Engineering an antibody Fv against SpoVG

A serine on a short loop between two strands marks the site where this antibody meets its target, the bacterial putative septation protein SpoVG. Nothing here has been measured, and both the structures and the effects of mutations are computed predictions.

Target sequence: MQITDVKIRKVATEGRMKALASITLDHEFVVHDLRIIEGSSGLFVAMPSKRTPEGIFRDIAHPINGEMRQKVEAAVLETYSNMDVEILDPQHVSYGTHE

Starting Fv: VH: EVQLVQSGAEVKKPGASVKVSCKASGYTSTDDEMYWVRQAPGQGLEWIGEIFPQYNYTNFNEKFKSRATLTVDTSTSTAYLELSSLRSEDTAVYYCARWDEEHYWGQGTLVTVSS VL: DIQMTQSPSSLSASVGDRVTITCKASQNIGNSLAWFQQKPGKAPKGLIRSASILDSGVPSRFSGSGSGTDFTLTISSLQPEDFATYYCQQGNRSGMTFGQGTKVEIK

Modelled complex:
Amino acid sequence: MQITDVKIRKVATEGRMKALASITLDHEFVVHDLRIIEGSSGLFVAMPSKRTPEGIFRDIAHPINGEMRQKVEAAVLETYSNMDVEILDPQHVSYGTHE
Amino acid sequence: EVQLVQSGAEVKKPGASVKVSCKASGYTSTDDEMYWVRQAPGQGLEWIGEIFPQYNYTNFNEKFKSRATLTVDTSTSTAYLELSSLRSEDTAVYYCARWDEEHYWGQGTLVTVSS
Amino acid sequence: DIQMTQSPSSLSASVGDRVTITCKASQNIGNSLAWFQQKPGKAPKGLIRSASILDSGVPSRFSGSGSGTDFTLTISSLQPEDFATYYCQQGNRSGMTFGQGTKVEIK
């Protein structure tokens, strides 16, 4: 399974959340609402999740093995680091080449 | 003011488990992030791992991954480190810490592992 | 794993001295480096984040510099309360690592 596009929108907050991301898989499937978070051990990518009625946070889409998780994280963080050269308006961030 | 208050000292035998608690207060962030560090007597600082419960995320030093469990009770803002299969080399002061722009540390919990 | 090597391991200095401690990362970590102070029997205390930004309440005699692999903590005029062990810490990738510490002792 290949990650065929990554779109990122930087957020202009001072908090831990640095950006929102979307990934396209095999040119055919898009997952929205990935988050780039600054943790104490560096940046990581949180999967889209929702709070259950019980108050637990559960991923609604996620890699099911470590190899795929590493692939998703590497693709998103590499795209993010390349954007650090540009100062972007957080309200009107252009998502990559995907329509 | 951010405050982290840890549970008291523990004495354990080799092969046992220990669970250290860390109650956090005084932050306004919407997450309950916590990381854990230990310091053996006369030694430097060694990172154990971190947890972000709201992002369903944990990350561990590979050395501890098979024996350490991190949890957070978000209703009480209390983090827990459980370390199993204890050895004498696990004798250390265990710190919880929170990174929120700056670093905040608990007072430490001495865990002694002796036969 | 990213190794952090501090120099020196210890030093002796007098009140008023300028003290420099270095930290070398085994890989480029950008500016993702923090400095901590620890006194005997106490938890570590944050001094500097992002290589050069002072934490709240930290005296201006402390400064940090560097990026990439080579970093420096400087105390411009050592005070009696500055005798402690200092650690650098990276949190850029693959977890957090600390330097081995630099003990600053009274001469």

Numbering is sequential along each chain, and antibody residues are labelled heavy or light. In the starting model that serine, target Ser40, hydrogen-bonds to heavy Glu33 and Glu50 and rests against heavy Tyr35 and light Met96. Its neighbour, target Ser41, bonds to heavy Glu50 and Asn59. Nearby, target Arg16 forms salt bridges with heavy Asp31 and Glu33, while aromatic rings from CDR-H2 cover target Ile37, Phe44 and Ala46. Each variant is made from the current lead and compared with it, beginning with this design.

In the heavy Phe52Asn variant, predicted recognition of the target is far poorer than in the current lead. The phenylalanine, in CDR-H2, lies against target Arg16, Ile37, Gly39 and Phe44, whereas with asparagine the antibody cannot be placed reliably. A small polar amide is probably a poor substitute for a ring spanning this largely nonpolar surface. Phenylalanine stays.

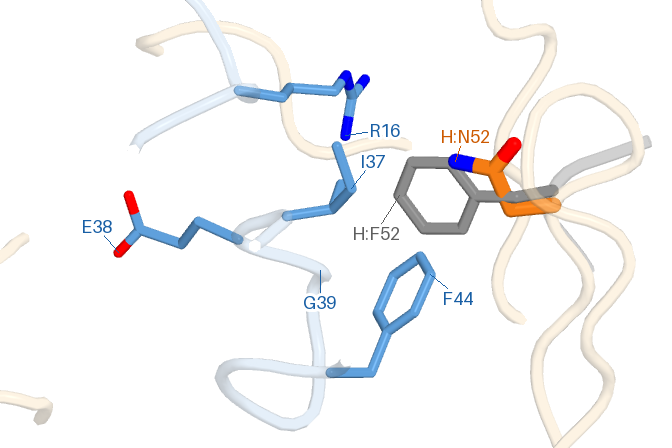
Heavy Phe52Asn is laid onto the earlier pose, with the old side chain gray, the new one orange, and target Arg16, Ile37, Glu38, Gly39 and Phe44 blue. Throughout, dashed lines are the polar contacts of just the one model drawn; a bond that most other predictions lack is treated as absent in the text.

The modelled effect of heavy Arg98His on binding, judged against the current lead, is about neutral. This CDR-H3 arginine holds a positive charge near target Arg16, which histidine only grazes. Any relief of repulsion may be offset elsewhere, since heavy Glu50 loses its bond to the target Ser40 backbone and heavy Phe52 loses contact with target Ile37. The mutation is not kept.

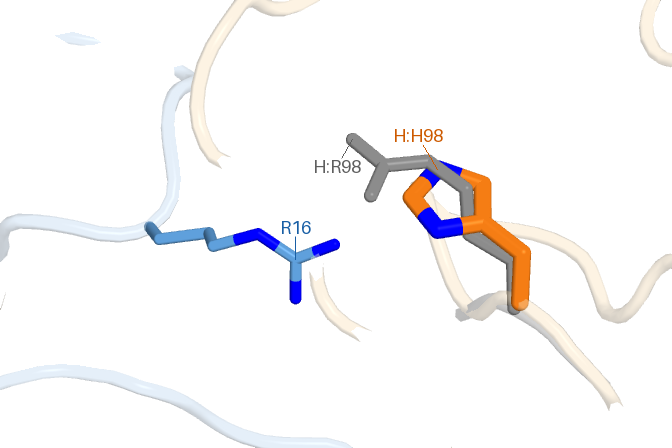
Heavy Arg98His is shown beside target Arg16.

For this binder, light Arg93Pro is predicted to hinder binding severely. The arginine, in CDR-L3, only brushes target Ser41, yet the proline variant has no dependable binding geometry. So slight a contact does not explain the result. Proline restricts the backbone and removes its amide hydrogen, which may distort the loop. The lead is unchanged.

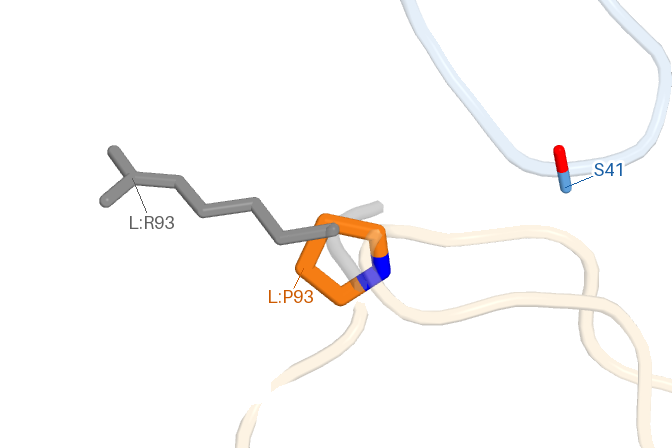
Light Arg93Pro is shown beside target Ser41.

When heavy Tyr35Arg is evaluated for its effect on binding, the prediction is strongly unfavorable. The CDR-H1 tyrosine lies against target Ser40, and arginine leaves the placement of the antibody uncertain. A long, charged side chain probably fits badly where a flat ring supports the target loop. Tyrosine is retained.

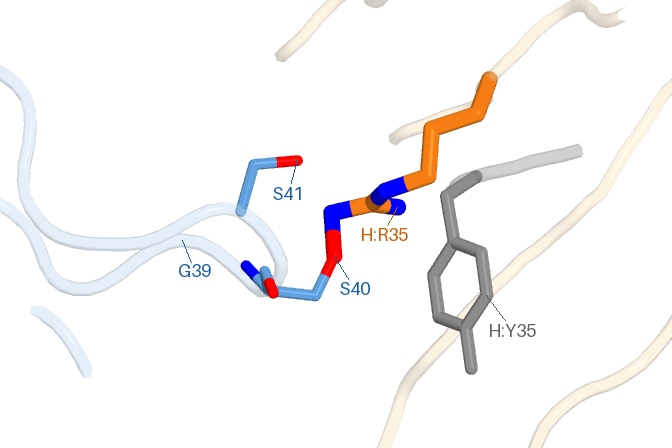
Heavy Tyr35Arg is shown with target Gly39, Ser40 and Ser41.

The expected effect of heavy Gln54Arg on affinity is beneficial. Both side chains reach from CDR-H2 to target Phe57, and arginine's flat, cationic end may suit that aromatic ring better. The contacts alone do not explain the gain, because the new charge lies near target Arg35 and heavy Glu50 loses its bond to the target Ser40 backbone. This variant becomes the current lead.

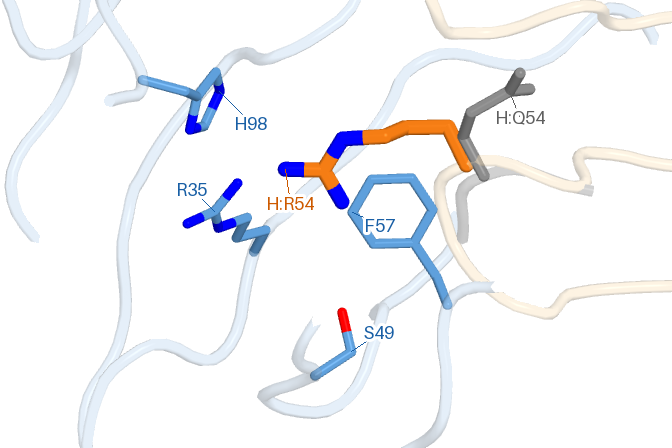
Heavy Gln54Arg is shown with target Arg35, Ser49 and Phe57.

The heavy Tyr57His variant's affinity is estimated to be higher than that of the current lead. Histidine preserves this CDR-H2 position's contact with target Phe44, and the differences appear elsewhere. Heavy Glu50 gains hydrogen bonds to the backbone of target Ser40 and Ser41, and heavy Trp47, in the framework, settles against target Ser41, although heavy Phe52 leaves target Gly39. The smaller ring may let the serine loop seat more closely. Heavy His57 is carried forward with Arg54.

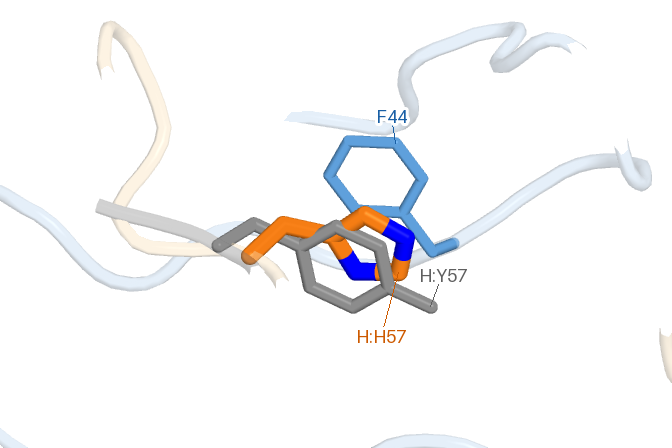
Heavy Tyr57His is shown beside target Phe44.

In the heavy Asn59Asp/light Gly95Thr variant, predicted recognition is far poorer than in the current lead. Beforehand, the CDR-H2 asparagine hydrogen-bonds to target Ser41 and the CDR-L3 glycine just reaches it. Afterward, no reliable complex emerges. Added charge or added bulk beside that serine could be responsible, but the pair does not separate them. Neither mutation is kept.

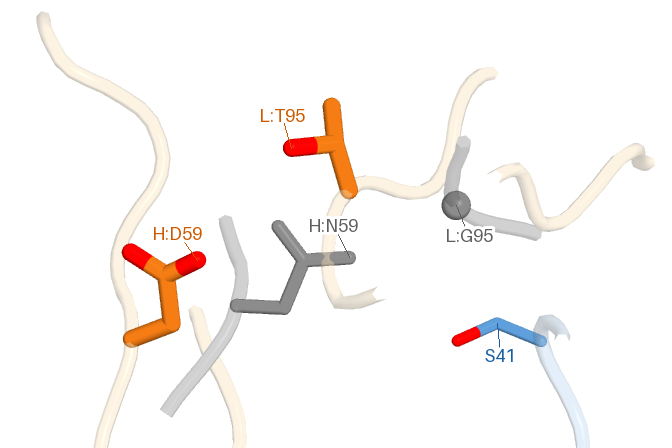
Heavy Asn59Asp/light Gly95Thr is shown around target Ser41.

The computed effect of heavy Pro53Trp on binding, judged against the current lead, is a large reduction. Proline has no persistent target contact, whereas tryptophan lies against target Ile56 and Phe57, and heavy Phe52 regains target Gly39. However, heavy Glu33 loses its hydrogen bond to target Ser40, and heavy Glu101 approaches the like-charged target Glu14. Proline probably helps shape CDR-H2, a role that extra contact surface would not replace, and it stays.

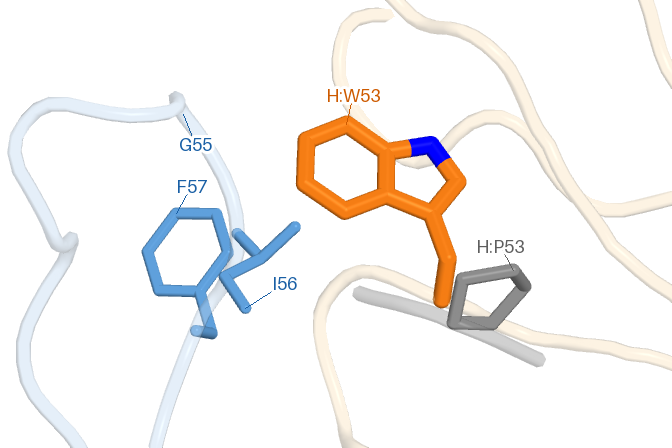
Heavy Pro53Trp is shown with target Gly55, Ile56 and Phe57.

For this binder, light Ser32Glu is expected to hinder binding. The CDR-L1 serine skims target Glu99, while glutamate brings a negative charge close to target Glu38. Contacts at the serine loop also rearrange: heavy Tyr35 and light Met96 gain interactions, but heavy Glu33, Trp47 and Glu50 lose some. Repulsion between the carboxylates is a plausible cause, and the mutation is dropped.

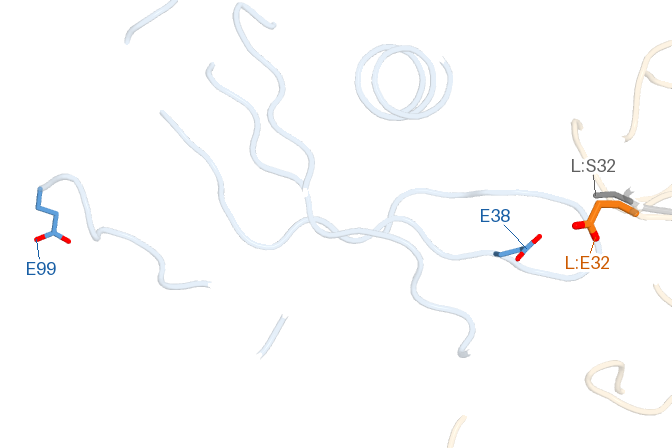
Light Ser32Glu is shown with target Glu38 and Glu99.

Heavy Arg54Gly is evaluated for its effect on binding, and the prediction is unfavorable. Glycine keeps only a trace of arginine's contact with target Phe57, and heavy Asn56 loses a hydrogen bond to that residue's backbone. Heavy Tyr55 gains contact with target Arg35, apparently without compensating. Covering the aromatic ring seems to matter more than removing the neighbouring positive charge, so arginine remains.

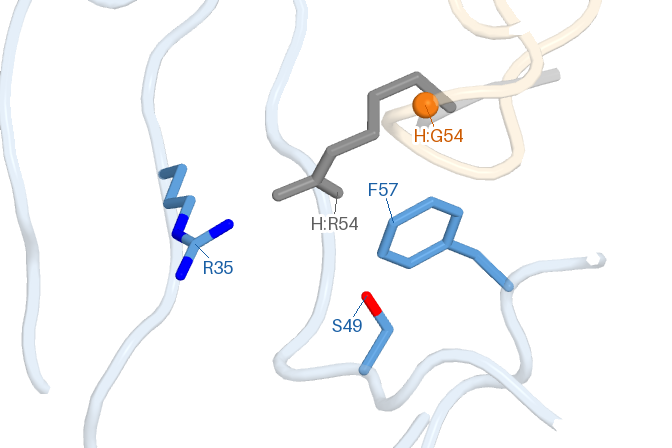
Heavy Arg54Gly is shown with target Arg35, Ser49 and Phe57.

The predicted effect of light Asn31Trp/Arg93Gly on affinity is detrimental. In CDR-L1, a glancing contact with target Glu99 gives way to tryptophan lying against target Pro90. In CDR-L3, glycine forms a main-chain hydrogen bond with target Ser41, where arginine only brushes Ser41 and Gly42. Meanwhile heavy Asn59 loses its bond to target Ser41, and heavy Glu101 nears target Glu14. The decline cannot be assigned to either mutation alone, and both are set aside.

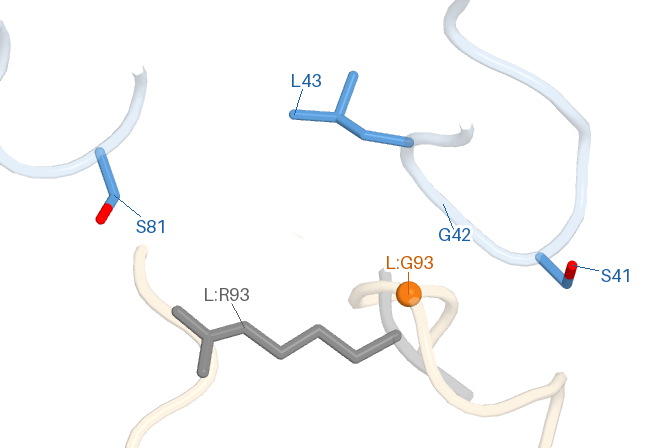
Light Arg93Gly is shown with target Ser41, Gly42, Leu43 and Ser81.

The heavy Arg54Gln/light Arg93Lys variant's affinity is estimated to be lower than that of the current lead. The restored glutamine scarcely reaches target Phe57. Lysine keeps the positive charge and a faint contact with target Ser41, but no longer reaches Gly42. The result agrees with the earlier preference for heavy Arg54, although the lysine may also contribute. Both arginines stay.

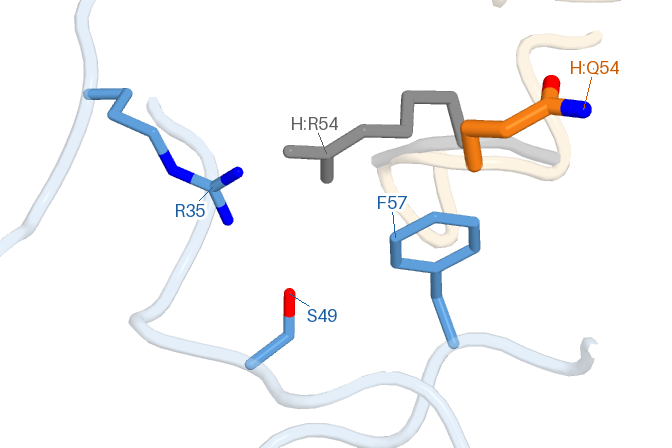
Heavy Arg54Gln is shown with target Arg35, Ser49 and Phe57.

In the light Arg93Asn variant, modelled recognition is poorer than in the current lead. Both residues make only marginal contact with target Ser41 and Gly42, and heavy Phe52 even regains target Gly39, so the contacts do not explain the loss. Arginine, which is retained, may support CDR-L3 indirectly.

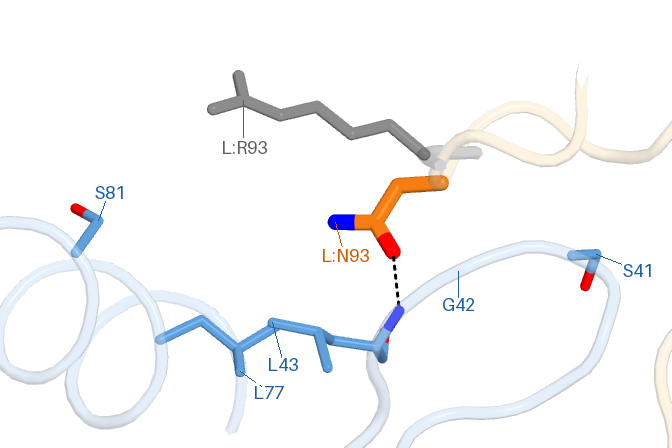
Light Arg93Asn is shown with target Ser41, Gly42, Leu43, Leu77 and Ser81.

The predicted effect of heavy Asn56Lys on binding, judged against the current lead, is a reduction. This CDR-H2 asparagine hydrogen-bonds to target Asp59 and to the backbone of target Phe57. Lysine keeps the backbone bond but loses the one to the aspartate, lying along target Arg58 instead. The short amide seems better placed, and an opposite charge nearby does not guarantee a salt bridge. Asparagine is kept.

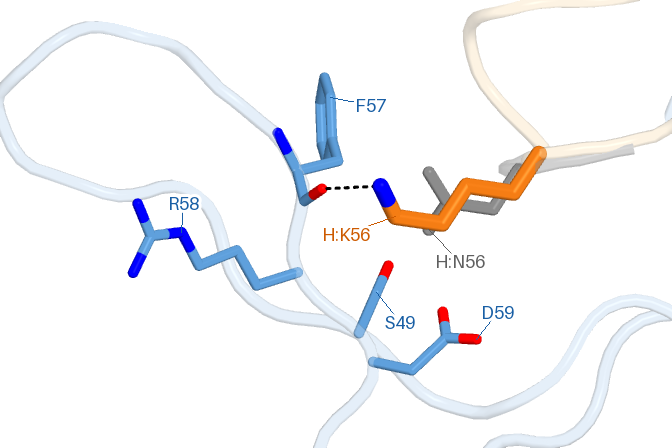
Heavy Asn56Lys is shown with target Ser49, Phe57, Arg58 and Asp59.

For this binder, heavy Tyr55Ser is computed to hinder binding. The CDR-H2 tyrosine covers target Ile37, Phe44 and Ala46, of which serine keeps only Phe44 while adding a hydrogen bond to target Arg35. The antibody also shifts, so that heavy Trp47 and Glu50 lie against target Ser40, heavy Tyr35 leaves it for target Arg16, and heavy Glu33 loses its bond to the serine. The ring probably both buries nonpolar surface and steadies the orientation. The lead is unchanged.

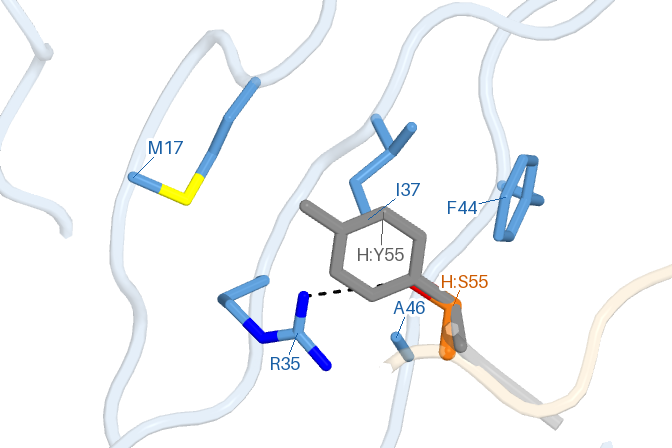
Heavy Tyr55Ser is shown with target Met17, Arg35, Ile37, Phe44 and Ala46.

When light Ser94Gly/Gly95Ile is evaluated for its effect on binding, the prediction is favorable. Both CDR-L3 positions go from grazing target Ser41 to bonding with it, backbone to backbone. Light Asn92 gains the same kind of bond, while light Gly91 loses its bond to target Gly42. Moving the flexible glycine and following it with a branched residue may let the loop turn its main chain toward the serine, though neither mutation is tested alone. Both enter the current lead.

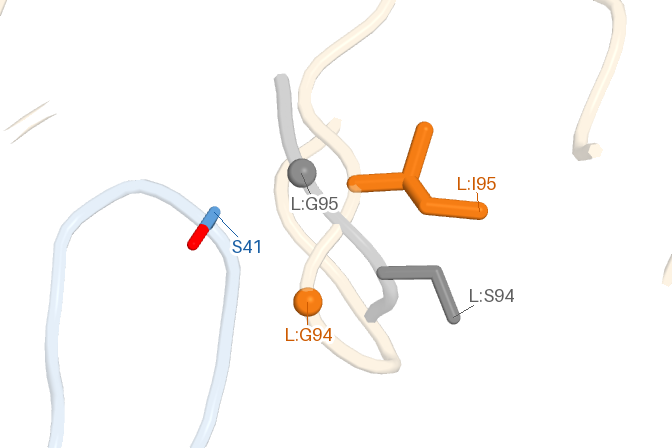
Light Ser94Gly/Gly95Ile is shown beside target Ser41.

For light Ile95Val, essentially no effect on affinity is expected. Valine keeps the main-chain hydrogen bond with target Ser41, suggesting that isoleucine's extra carbon matters little. Threonine is similarly branched, but it appears earlier alongside heavy Asn59Asp and without light Gly94, so its own effect remains unknown. Isoleucine stays.

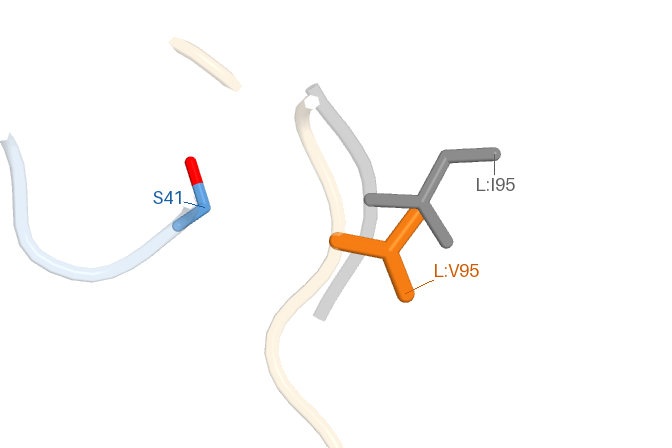
Light Ile95Val is shown beside target Ser41.

The best design overall combines heavy Gln54Arg/Tyr57His with light Ser94Gly/Gly95Ile. It is predicted to bind far better than the starting Fv, and its interface is modelled with confidence.

Final Fv: VH: EVQLVQSGAEVKKPGASVKVSCKASGYTSTDDEMYWVRQAPGQGLEWIGEIFPRYNHTNFNEKFKSRATLTVDTSTSTAYLELSSLRSEDTAVYYCARWDEEHYWGQGTLVTVSS VL: DIQMTQSPSSLSASVGDRVTITCKASQNIGNSLAWFQQKPGKAPKGLIRSASILDSGVPSRFSGSGSGTDFTLTISSLQPEDFATYYCQQGNRGIMTFGQGTKVEIK

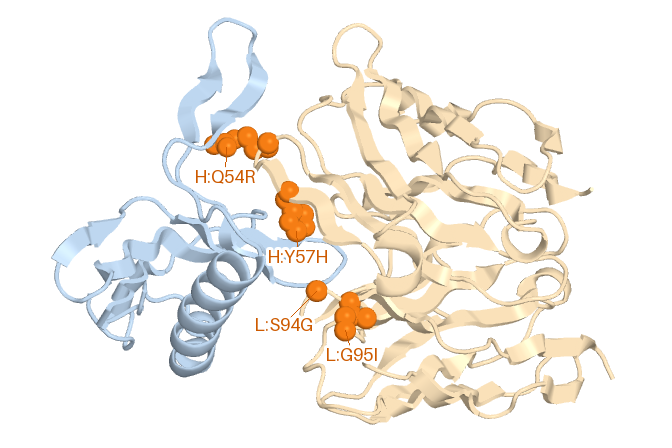
The whole final complex is shown with the target pale blue, the antibody pale orange, and side chains that differ from the start as orange spheres.

The predictions favor a binder that surrounds target Ser40 and Ser41 with hydrogen bonds. These come from heavy Glu33, Glu50 and Asn59 and from the backbone of light 92, 94 and 95, with glycine at light 94 paired with isoleucine or valine at 95. Heavy Tyr35, heavy Trp47 and light Met96 enclose this loop, while heavy Glu33 and Trp99 hold target Arg16, and heavy Asp31 pairs with target Arg51. On the adjoining strands, the models favor aromatic rings at heavy 52 and 55 over target Ile37 and Phe44, histidine at heavy 57, arginine at heavy 54 against target Phe57, and asparagine at heavy 56 beside target Asp59.

The same predictions argue against small polar replacements at heavy 52 and 55, arginine at heavy 35, lysine at heavy 56, and an acidic side chain near target Glu38. They also favor leaving heavy Pro53 and light Arg93 in place, however little those residues touch the target.